# Minibinder contacts on a Hymenobacter DUF3828 protein

A tyrosine on a target helix meets both a phenylalanine and an asparagine of the starting binder. It belongs to a site of helices and loops on a DUF3828 domain-containing protein from Hymenobacter, and the partner is an 89-residue minibinder. All structures and changes in binding here come from computation, and none is measured.

Target sequence: MKAKILRFLLLIGCLSTSPYYGVQAQNTSTDRQAIAMLKEFYVAYITASSEPPTTDALKKLAALPKKYCTAGLLRKINAQYQQGHLDADPFTQSQDVDLSWRNTLVVRRDVRGANFYSVTLGDDISRFKVVIQLTVLKQSNSFRISSIRSFKYKNF

Starting binder: MSSLSRSSSSSSSKSRRLFRRAFNSFAFGGDDVDGSDLSDEILDAFRPFYNRLKKIISSNEDDDEDELEEKVDEAVDEVLSEAKAILKA

The predicted pose of the binder on its target:
């Protein structure tokens, strides 16, 4: 009787401390962290893009993509600029910027998979709405935009 | 020049779009350009370029689009050449 009670307590304790529960909680935390990173980037990027081109504004515009994107994504964007394939800003998929996009910004996990997210600029009430589909690379100490689903851009 | 879209045709909007395209082309362009290498001198070269774009667009609202594009392309080439020269120094 005492040995069976001790085994039941150990089994209950093992189930309560299962690494499986730890992994599930961590996955939820990584989605929150990815969403927080994307909100931080887009708020800062929209703000810097709408400022007059002061030294500080230009430093932010140059630094933000390098802080929040993978090197692979930046190389792809660079190649698209050199080929003349970008007619709009790849991050906002727009030729303009509007400060009000900060107020309506929505960032959600995309239904297509664990690393897929969507960013919505504007809304149904405004004259402008775009949904930007992207992926996030999740590393031990960082979250970085790893791809942006390309729109068809006019070259001329 | 494909960057002169009529759908975003306010003169302030055109100036900002053309500025961002030129600046992003420099800041993202080439393996030799890194965000840590953007000195205040390079950034200071881009500030008067924005004012120049505003003047070109506002002064040529009624001008031939080909002439406007030539003036814009000249201004872009000059700022990129200046910024690249500063990097080499």
């Amino acid at each position: 009787m005492k040995a069976k009670i001790l085994r039941f307590l150990l089994l209950i304790g093992c189930l309560s401390t299962s690494p499986y529960y730890g992994v599930q909680a961590q996955n939820t935390s990584t989605d929150r962290q990815a969403i927080a990173m994307l909100k931080e980037f887009y708020v800062a990027y929209i703000t810097a893009s709408s400022e007059p081109p002061t030294t500080d504004a230009l430093k932010k515009l140059a630094a933000l993509p390098k802080k929040y994107c993978t090197a692979g994504l930046l190389r792809k964007i660079n190649a698209q600029y050199q080929q003349g394939h970008l007619d709009a800003d790849p991050f906002t998929q727009s030729q303009d910027v509007d400060l009000s996009w900060r107020n309506t910004l929505v960032v959600r996990r995309d239904v297509r998979g664990a690393n897929f997210y969507s960013v919505t600029l504007g809304d149904d009430i405004s004259r402008f709405k775009v949904v930007i589909q992207l992926t996030v690379l999740k590393q031990s100490n960082s979250f970085r935009i790893s791809s942006i689903r390309s729109f068809k851009y006019k070259n001329f | 020049m494909s960057s002169l879209s009529r759908s975003s045709s306010s003169s302030s909007s055109k100036s900002r779009r053309l500025f961002r395209r030129a600046f992003n082309s420099f800041a993202f362009g080439g393996d030799d350009v890194d965000g840590s290498d953007l000195s205040d001198e390079i950034l200071d070269a881009f500030r008067p370029f924005y004012n120049r774009l505003k003047k070109i667009i506002s002064s040529n609202e009624d001008d031939d689009e080909d002439e406007l594009e030539e003036k814009v392309d000249e201004a872009v080439d000059e700022v990129l050449s200046e910024a690249k020269a500063i990097l080499k120094a």

Binder helix 1 sets F19, F23 and F28 against largely nonpolar target side chains, with F28 touching that tyrosine, Y81. A loop then passes target N78, A62 and K66, and helix 2 runs by target K59, T55 and P53. Each step makes one change to the baseline, the best design so far, and is compared with it.

## Helix 2 and the loop before it

The predicted effect of R47M is a large decrease in binding. Binder R47, in helix 2, only grazes target P53, T54 and T55. With methionine the binder cannot be placed reliably, a bigger effect than such light contacts explain.

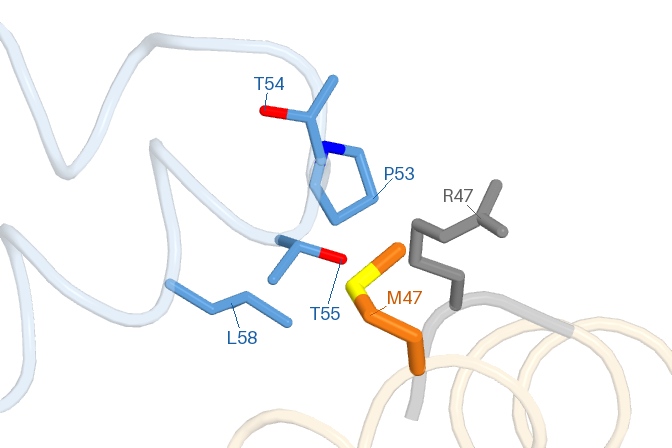
R47M near target P53, T54, T55 and L58, with the old side chain gray, the new one orange and target residues blue. The close-ups each come from a single predicted structure, whose polar contacts are dashed; only those that persist from model to model count as bonds in the text.

L38Y is expected to leave affinity about the same. Tyrosine rests on target A62 as the loop leucine does, and binder F28 gains contact with target L74. A small alanine probably offers the ring little extra surface to cover. The baseline keeps leucine.

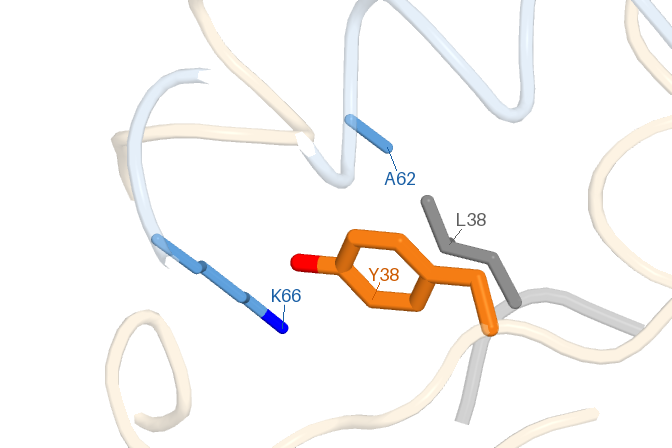
L38Y beside target A62 and K66.

As far as predicted binding goes, L38I is neutral and is not kept. Isoleucine, branched nearer the backbone, only brushes target A62, while binder R21 and F28 gain contacts with target Y81 and N78, respectively. A close fit at position 38 seems dispensable.

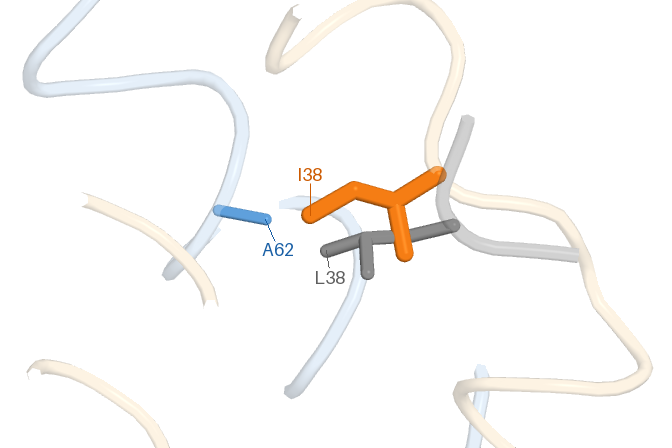
L38I beside target A62.

Once R47F is introduced, the design is predicted to bind much more weakly. Arginine's glancing contact with target P53, T54 and T55 gives way to an uncertain binding arrangement. Both ring and methionine fare badly, suggesting that nonpolar side chains suit this threonine-lined edge poorly.

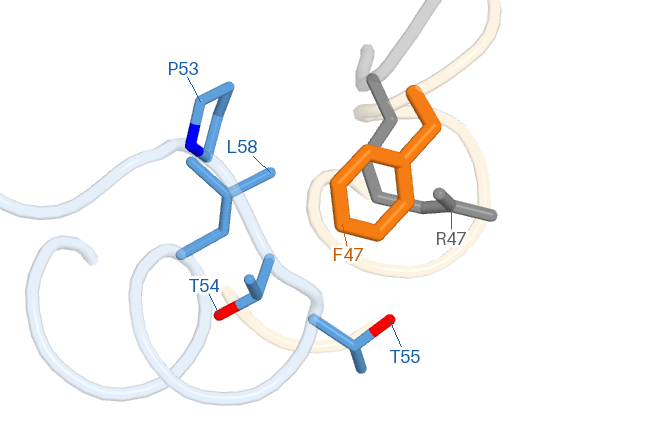
R47F laid onto the baseline pose near target P53, T54, T55 and L58.

## The N-terminus and helix 1

For M1V, the computed change in binding is negligible. Neither residue has a lasting target contact at the binder's N-terminus. The backbone hydrogen bond from binder G29 to target N78 disappears at no evident cost, and methionine stays.

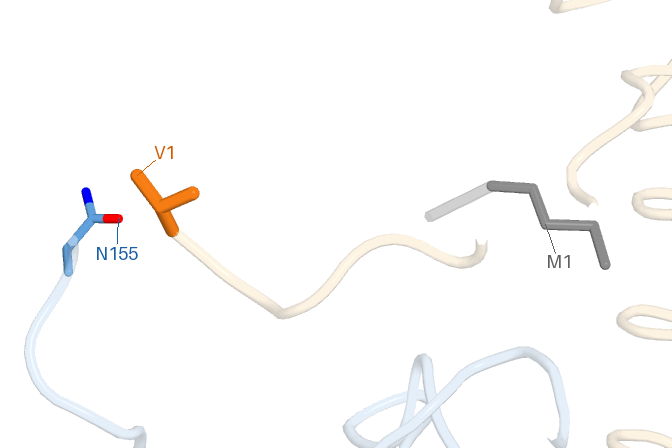
M1V and target N155, with the old binder laid onto the new pose.

F23G is expected to lower affinity sharply. Binder F23 lies against target L58, L61 and A62, and with glycine no dependable pose emerges. Glycine removes the ring covering this hydrophobic patch and may also loosen helix 1.

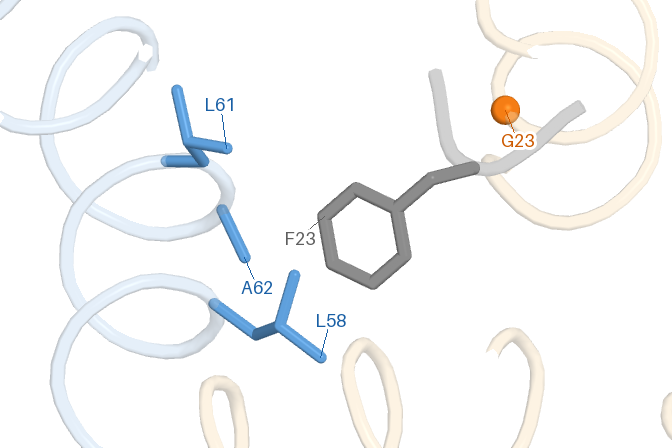
F23G laid onto the baseline pose near target L58, L61 and A62.

For modelled binding, F23P is highly detrimental. The binder's position again becomes uncertain. Proline cannot match the ring's reach toward target L58, L61 and A62, and it lacks the backbone NH that a helix uses. Both replacements are poor helix formers, so lost packing and a disturbed helix cannot be told apart.

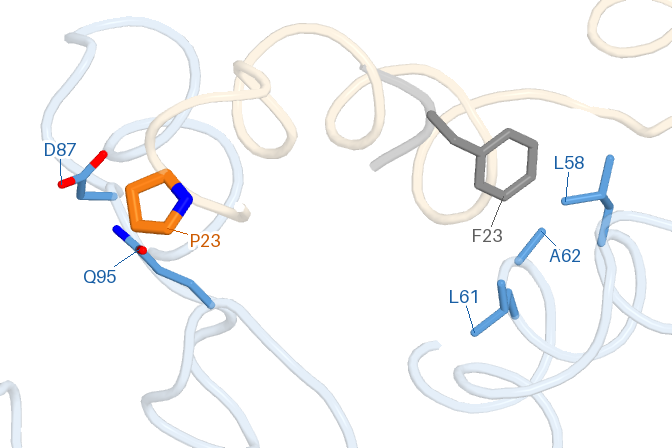
F23P laid onto the baseline pose near target L58, L61, A62, D87 and Q95.

## Where the loop meets helix 2

With D40W in place, the design becomes a much weaker binder in the prediction. Binder D40, in helix 2, forms a salt bridge with target K59. Tryptophan is bulky and uncharged, so it cannot reproduce that pairing, and the complex has no well-defined arrangement.

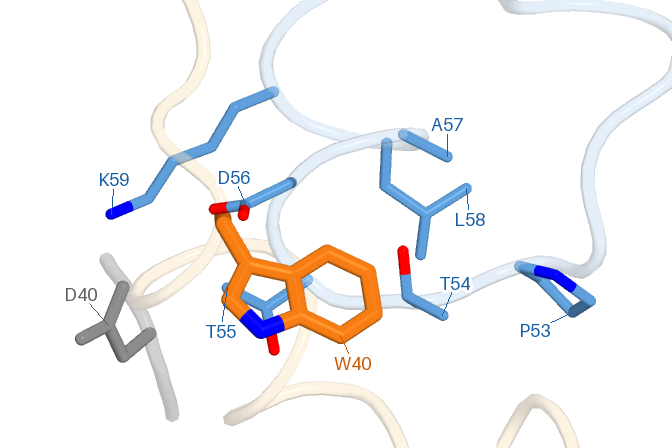
D40W laid onto the baseline pose beside the target stretch from P53 to K59.

L38F brings no clear change in predicted binding. The ring keeps leucine's contact with target A62, binder F28 reaches target L74, and the backbone of binder V33 gains a hydrogen bond to target K66. Position 38 appears tolerant of hydrophobic shapes, and leucine remains.

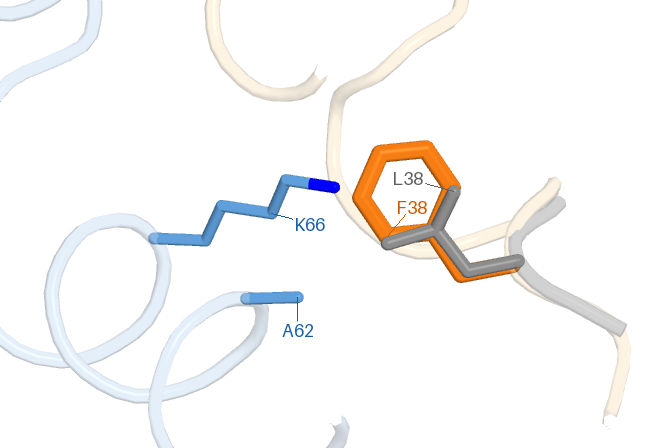
L38F beside target A62 and K66.

D40H is expected to lower affinity. Histidine is smaller and more polar than tryptophan, yet it too leaves the pose in doubt. Neither offers target K59 a negative charge, so the missing salt bridge is a plausible shared cause.

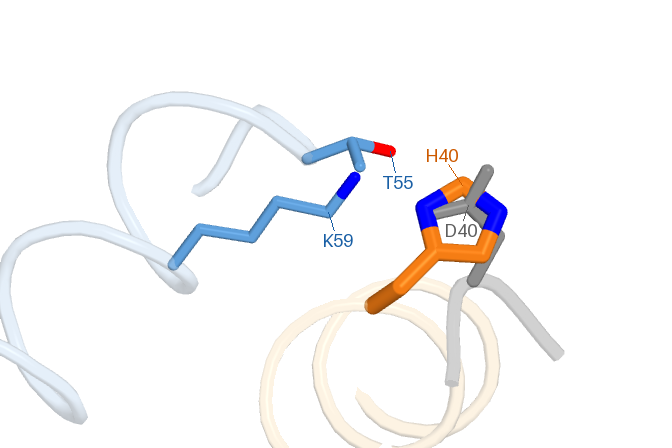
D40H laid onto the baseline pose near target T55 and K59.

In terms of predicted binding, R47E is strongly beneficial, and it joins the baseline. Where arginine skims target P53, T54 and T55, glutamate shows no persistent contact in this model. Binder F28 trades target I77 for A62, and binder S36 meets target K66. Binder L38 loses target A62, and binder L43 loses target L58.

These shifts do not clearly explain the gain. Simply removing arginine seems insufficient, since methionine and phenylalanine do that too. A carboxylate may better suit the threonines and the nearby positive charge of target K59.

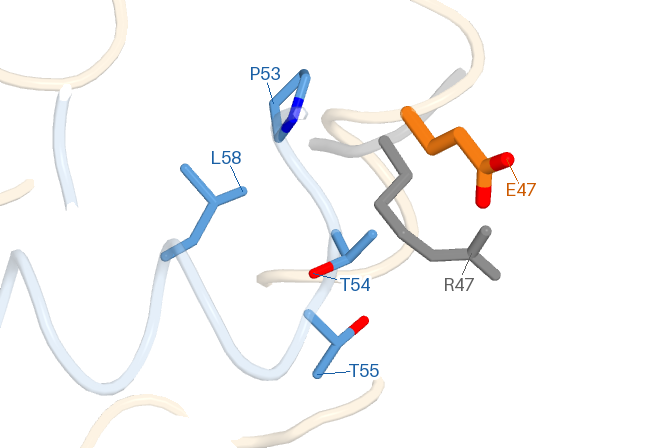
R47E near target P53, T54, T55 and L58.

## The connecting loop and the face of helix 2

Once G30N is made, the design is a weaker binder by prediction. The backbone of binder G30 hydrogen-bonds to target N78, which the new asparagine only brushes. Also lost are binder F28's backbone bond to N78 and binder D34's salt bridge with target K66. Glycine may permit a turn that asparagine holds less well.

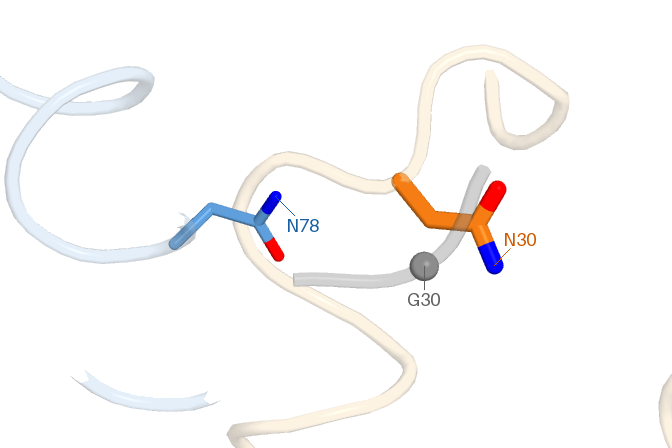
G30N and target N78, with the old binder laid onto the new pose.

The computed result of L43F is a large drop in binding. Binder L43, in helix 2, sits against target T55 and K59, whereas the phenylalanine variant has no trustworthy placement. The larger, rigid ring may not fit between the helices.

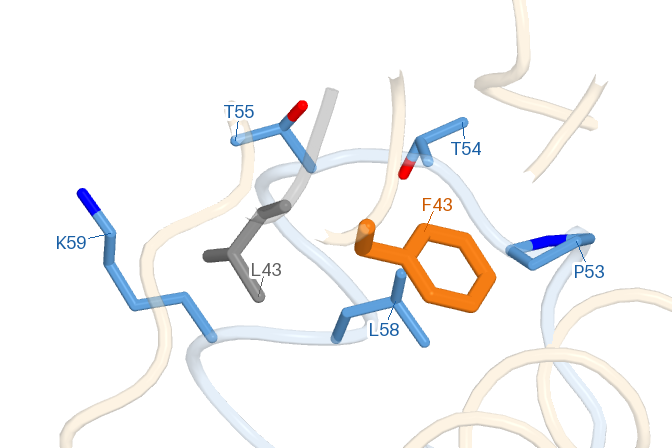
L43F laid onto the baseline pose near target P53, T54, T55, L58 and K59.

G35I is expected to raise affinity, and it is carried forward with R47E. The loop glycine hardly reaches target A62 and A63, while isoleucine settles against A62 and P65, plausibly covering exposed nonpolar surface. Binder F28 gains target I77 and F91, and binder R20 hydrogen-bonds to target S49. In exchange, binder F23 loses target L61, and both F23 and F28 leave target A62.

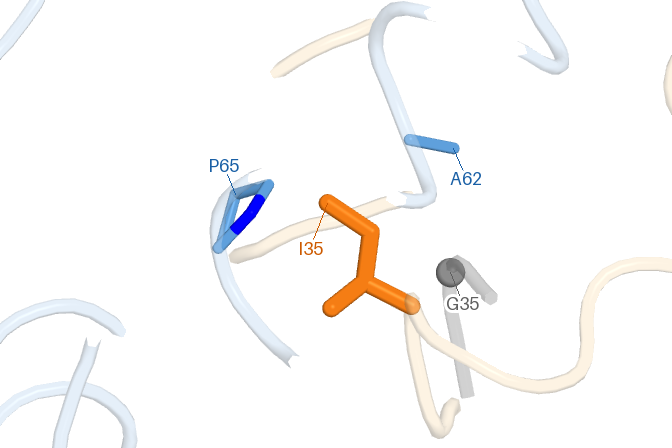
G35I beside target A62 and P65.

Repeated on this baseline, L43F is very detrimental to modelled binding. The leucine now contacts target L58 and K59, and the ring again leaves the pose unresolved. The same result in both backgrounds suggests a size or shape limit here.

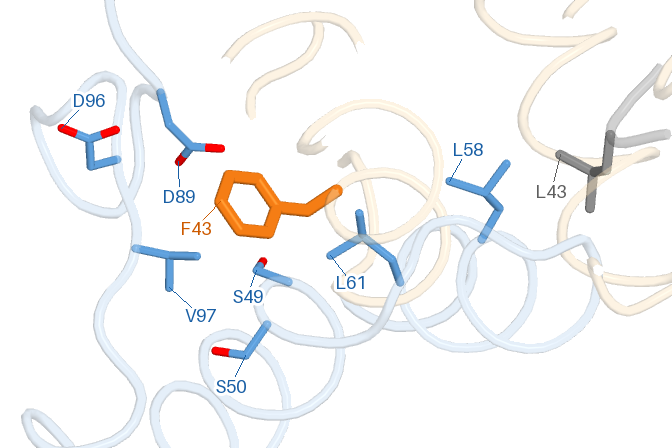
L43F laid onto the baseline pose, with target S49, S50, L58, L61, D89, D96 and V97 drawn.

After V33G, the design is predicted to bind more weakly. Binder V33 has no stable target contact, and glycine only skims target R75 and N78. The loop's contacts rearrange: target Q82 bonds to the backbone of binder G30 instead of to D31, binder I35 exchanges target A62 for K66 and L74, and binder S36 loses K66. Valine may help by restraining the loop.

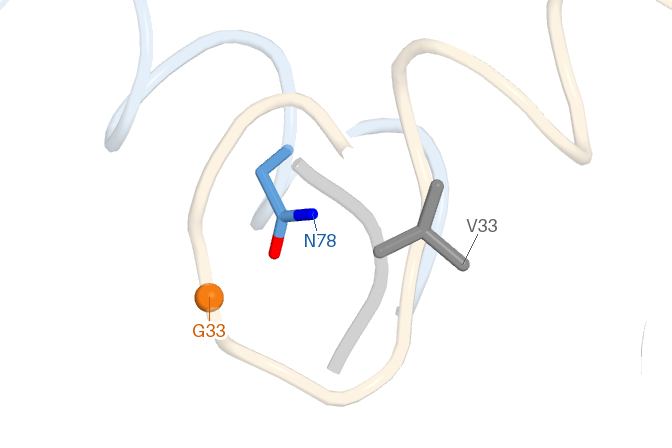
V33G and target N78, with the old binder laid onto the new pose.

## Helix 1 beside target Q95 and D96

The predicted effect of R21Q is a decrease in binding. Binder R21 makes no consistent target contact, and glutamine only just reaches target Q95. The contacts do not explain the loss, though the missing positive charge could matter at longer range.

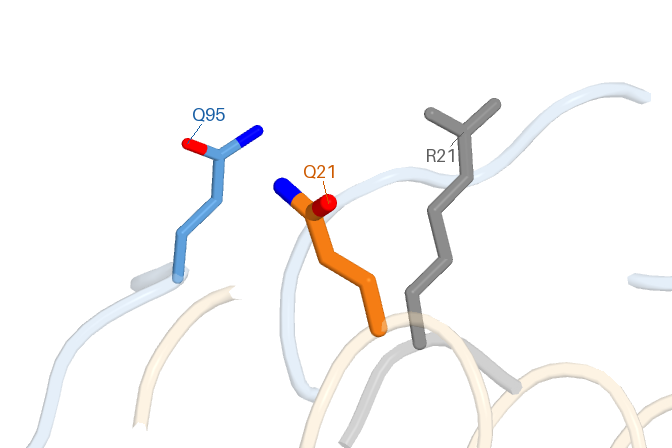
R21Q near target Q95.

R17L is expected to lower affinity greatly. Binder R17 lies along target Q95 and forms a salt bridge with D96, and leucine keeps only the Q95 contact. Binder S13 picks up a hydrogen bond to D96, but binder N24, F28 and G30 lose their contacts with target D89, F91 and N78, respectively. The charge pair probably helps hold helix 1 in position.

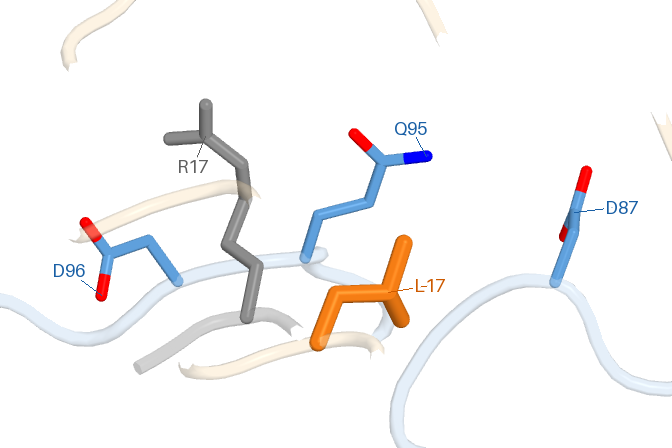
R17L near target D87, Q95 and D96.

## The whole interface

The best design is R47E/G35I, predicted to bind far better than the starting sequence.

Final binder: MSSLSRSSSSSSSKSRRLFRRAFNSFAFGGDDVDISDLSDEILDAFEPFYNRLKKIISSNEDDDEDELEEKVDEAVDEVLSEAKAILKA

Its interface is modelled with confidence. Here binder E47 does engage the target, lying against T54 and hydrogen-bonding to T55, including its backbone. This offers a possible reason for the preference for glutamate, although these contacts are not steady when the change is first made.

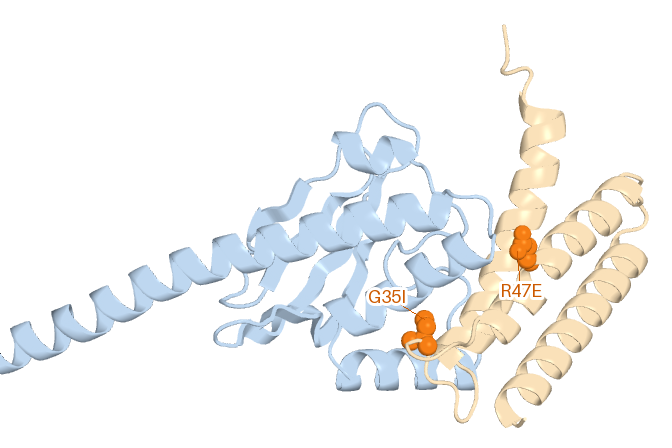
The final complex, with the target pale blue, the binder pale orange and the side chains that differ from the start as orange spheres.

## What the target favors

The predictions favor hydrophobic packing flanked by matched charges. On binder helix 1, they favor F23 against target L58 and positively charged R17 opposite target D96, along with arginine at 21 for unclear reasons. Binder F19 covers target P53 and L58, F28 covers P65, I77, Y81 and F91, and R20 pairs with D89, though none of these positions is varied.

In the binder loop, the models prefer glycine at 30 for backbone bonding to target N78, valine over glycine at 33, and hydrophobic isoleucine at 35 against target A62 and P65. Position 38 accepts all the hydrophobic residues tried without benefit. On helix 2, they favor aspartate at 40 for target K59, leucine at 43, and glutamate at 47 beside target T54 and T55.

The predictions argue against glycine or proline at binder position 23, loss of charge at 17, 21 or 40, asparagine at 30, phenylalanine at 43, and nonpolar side chains at 47.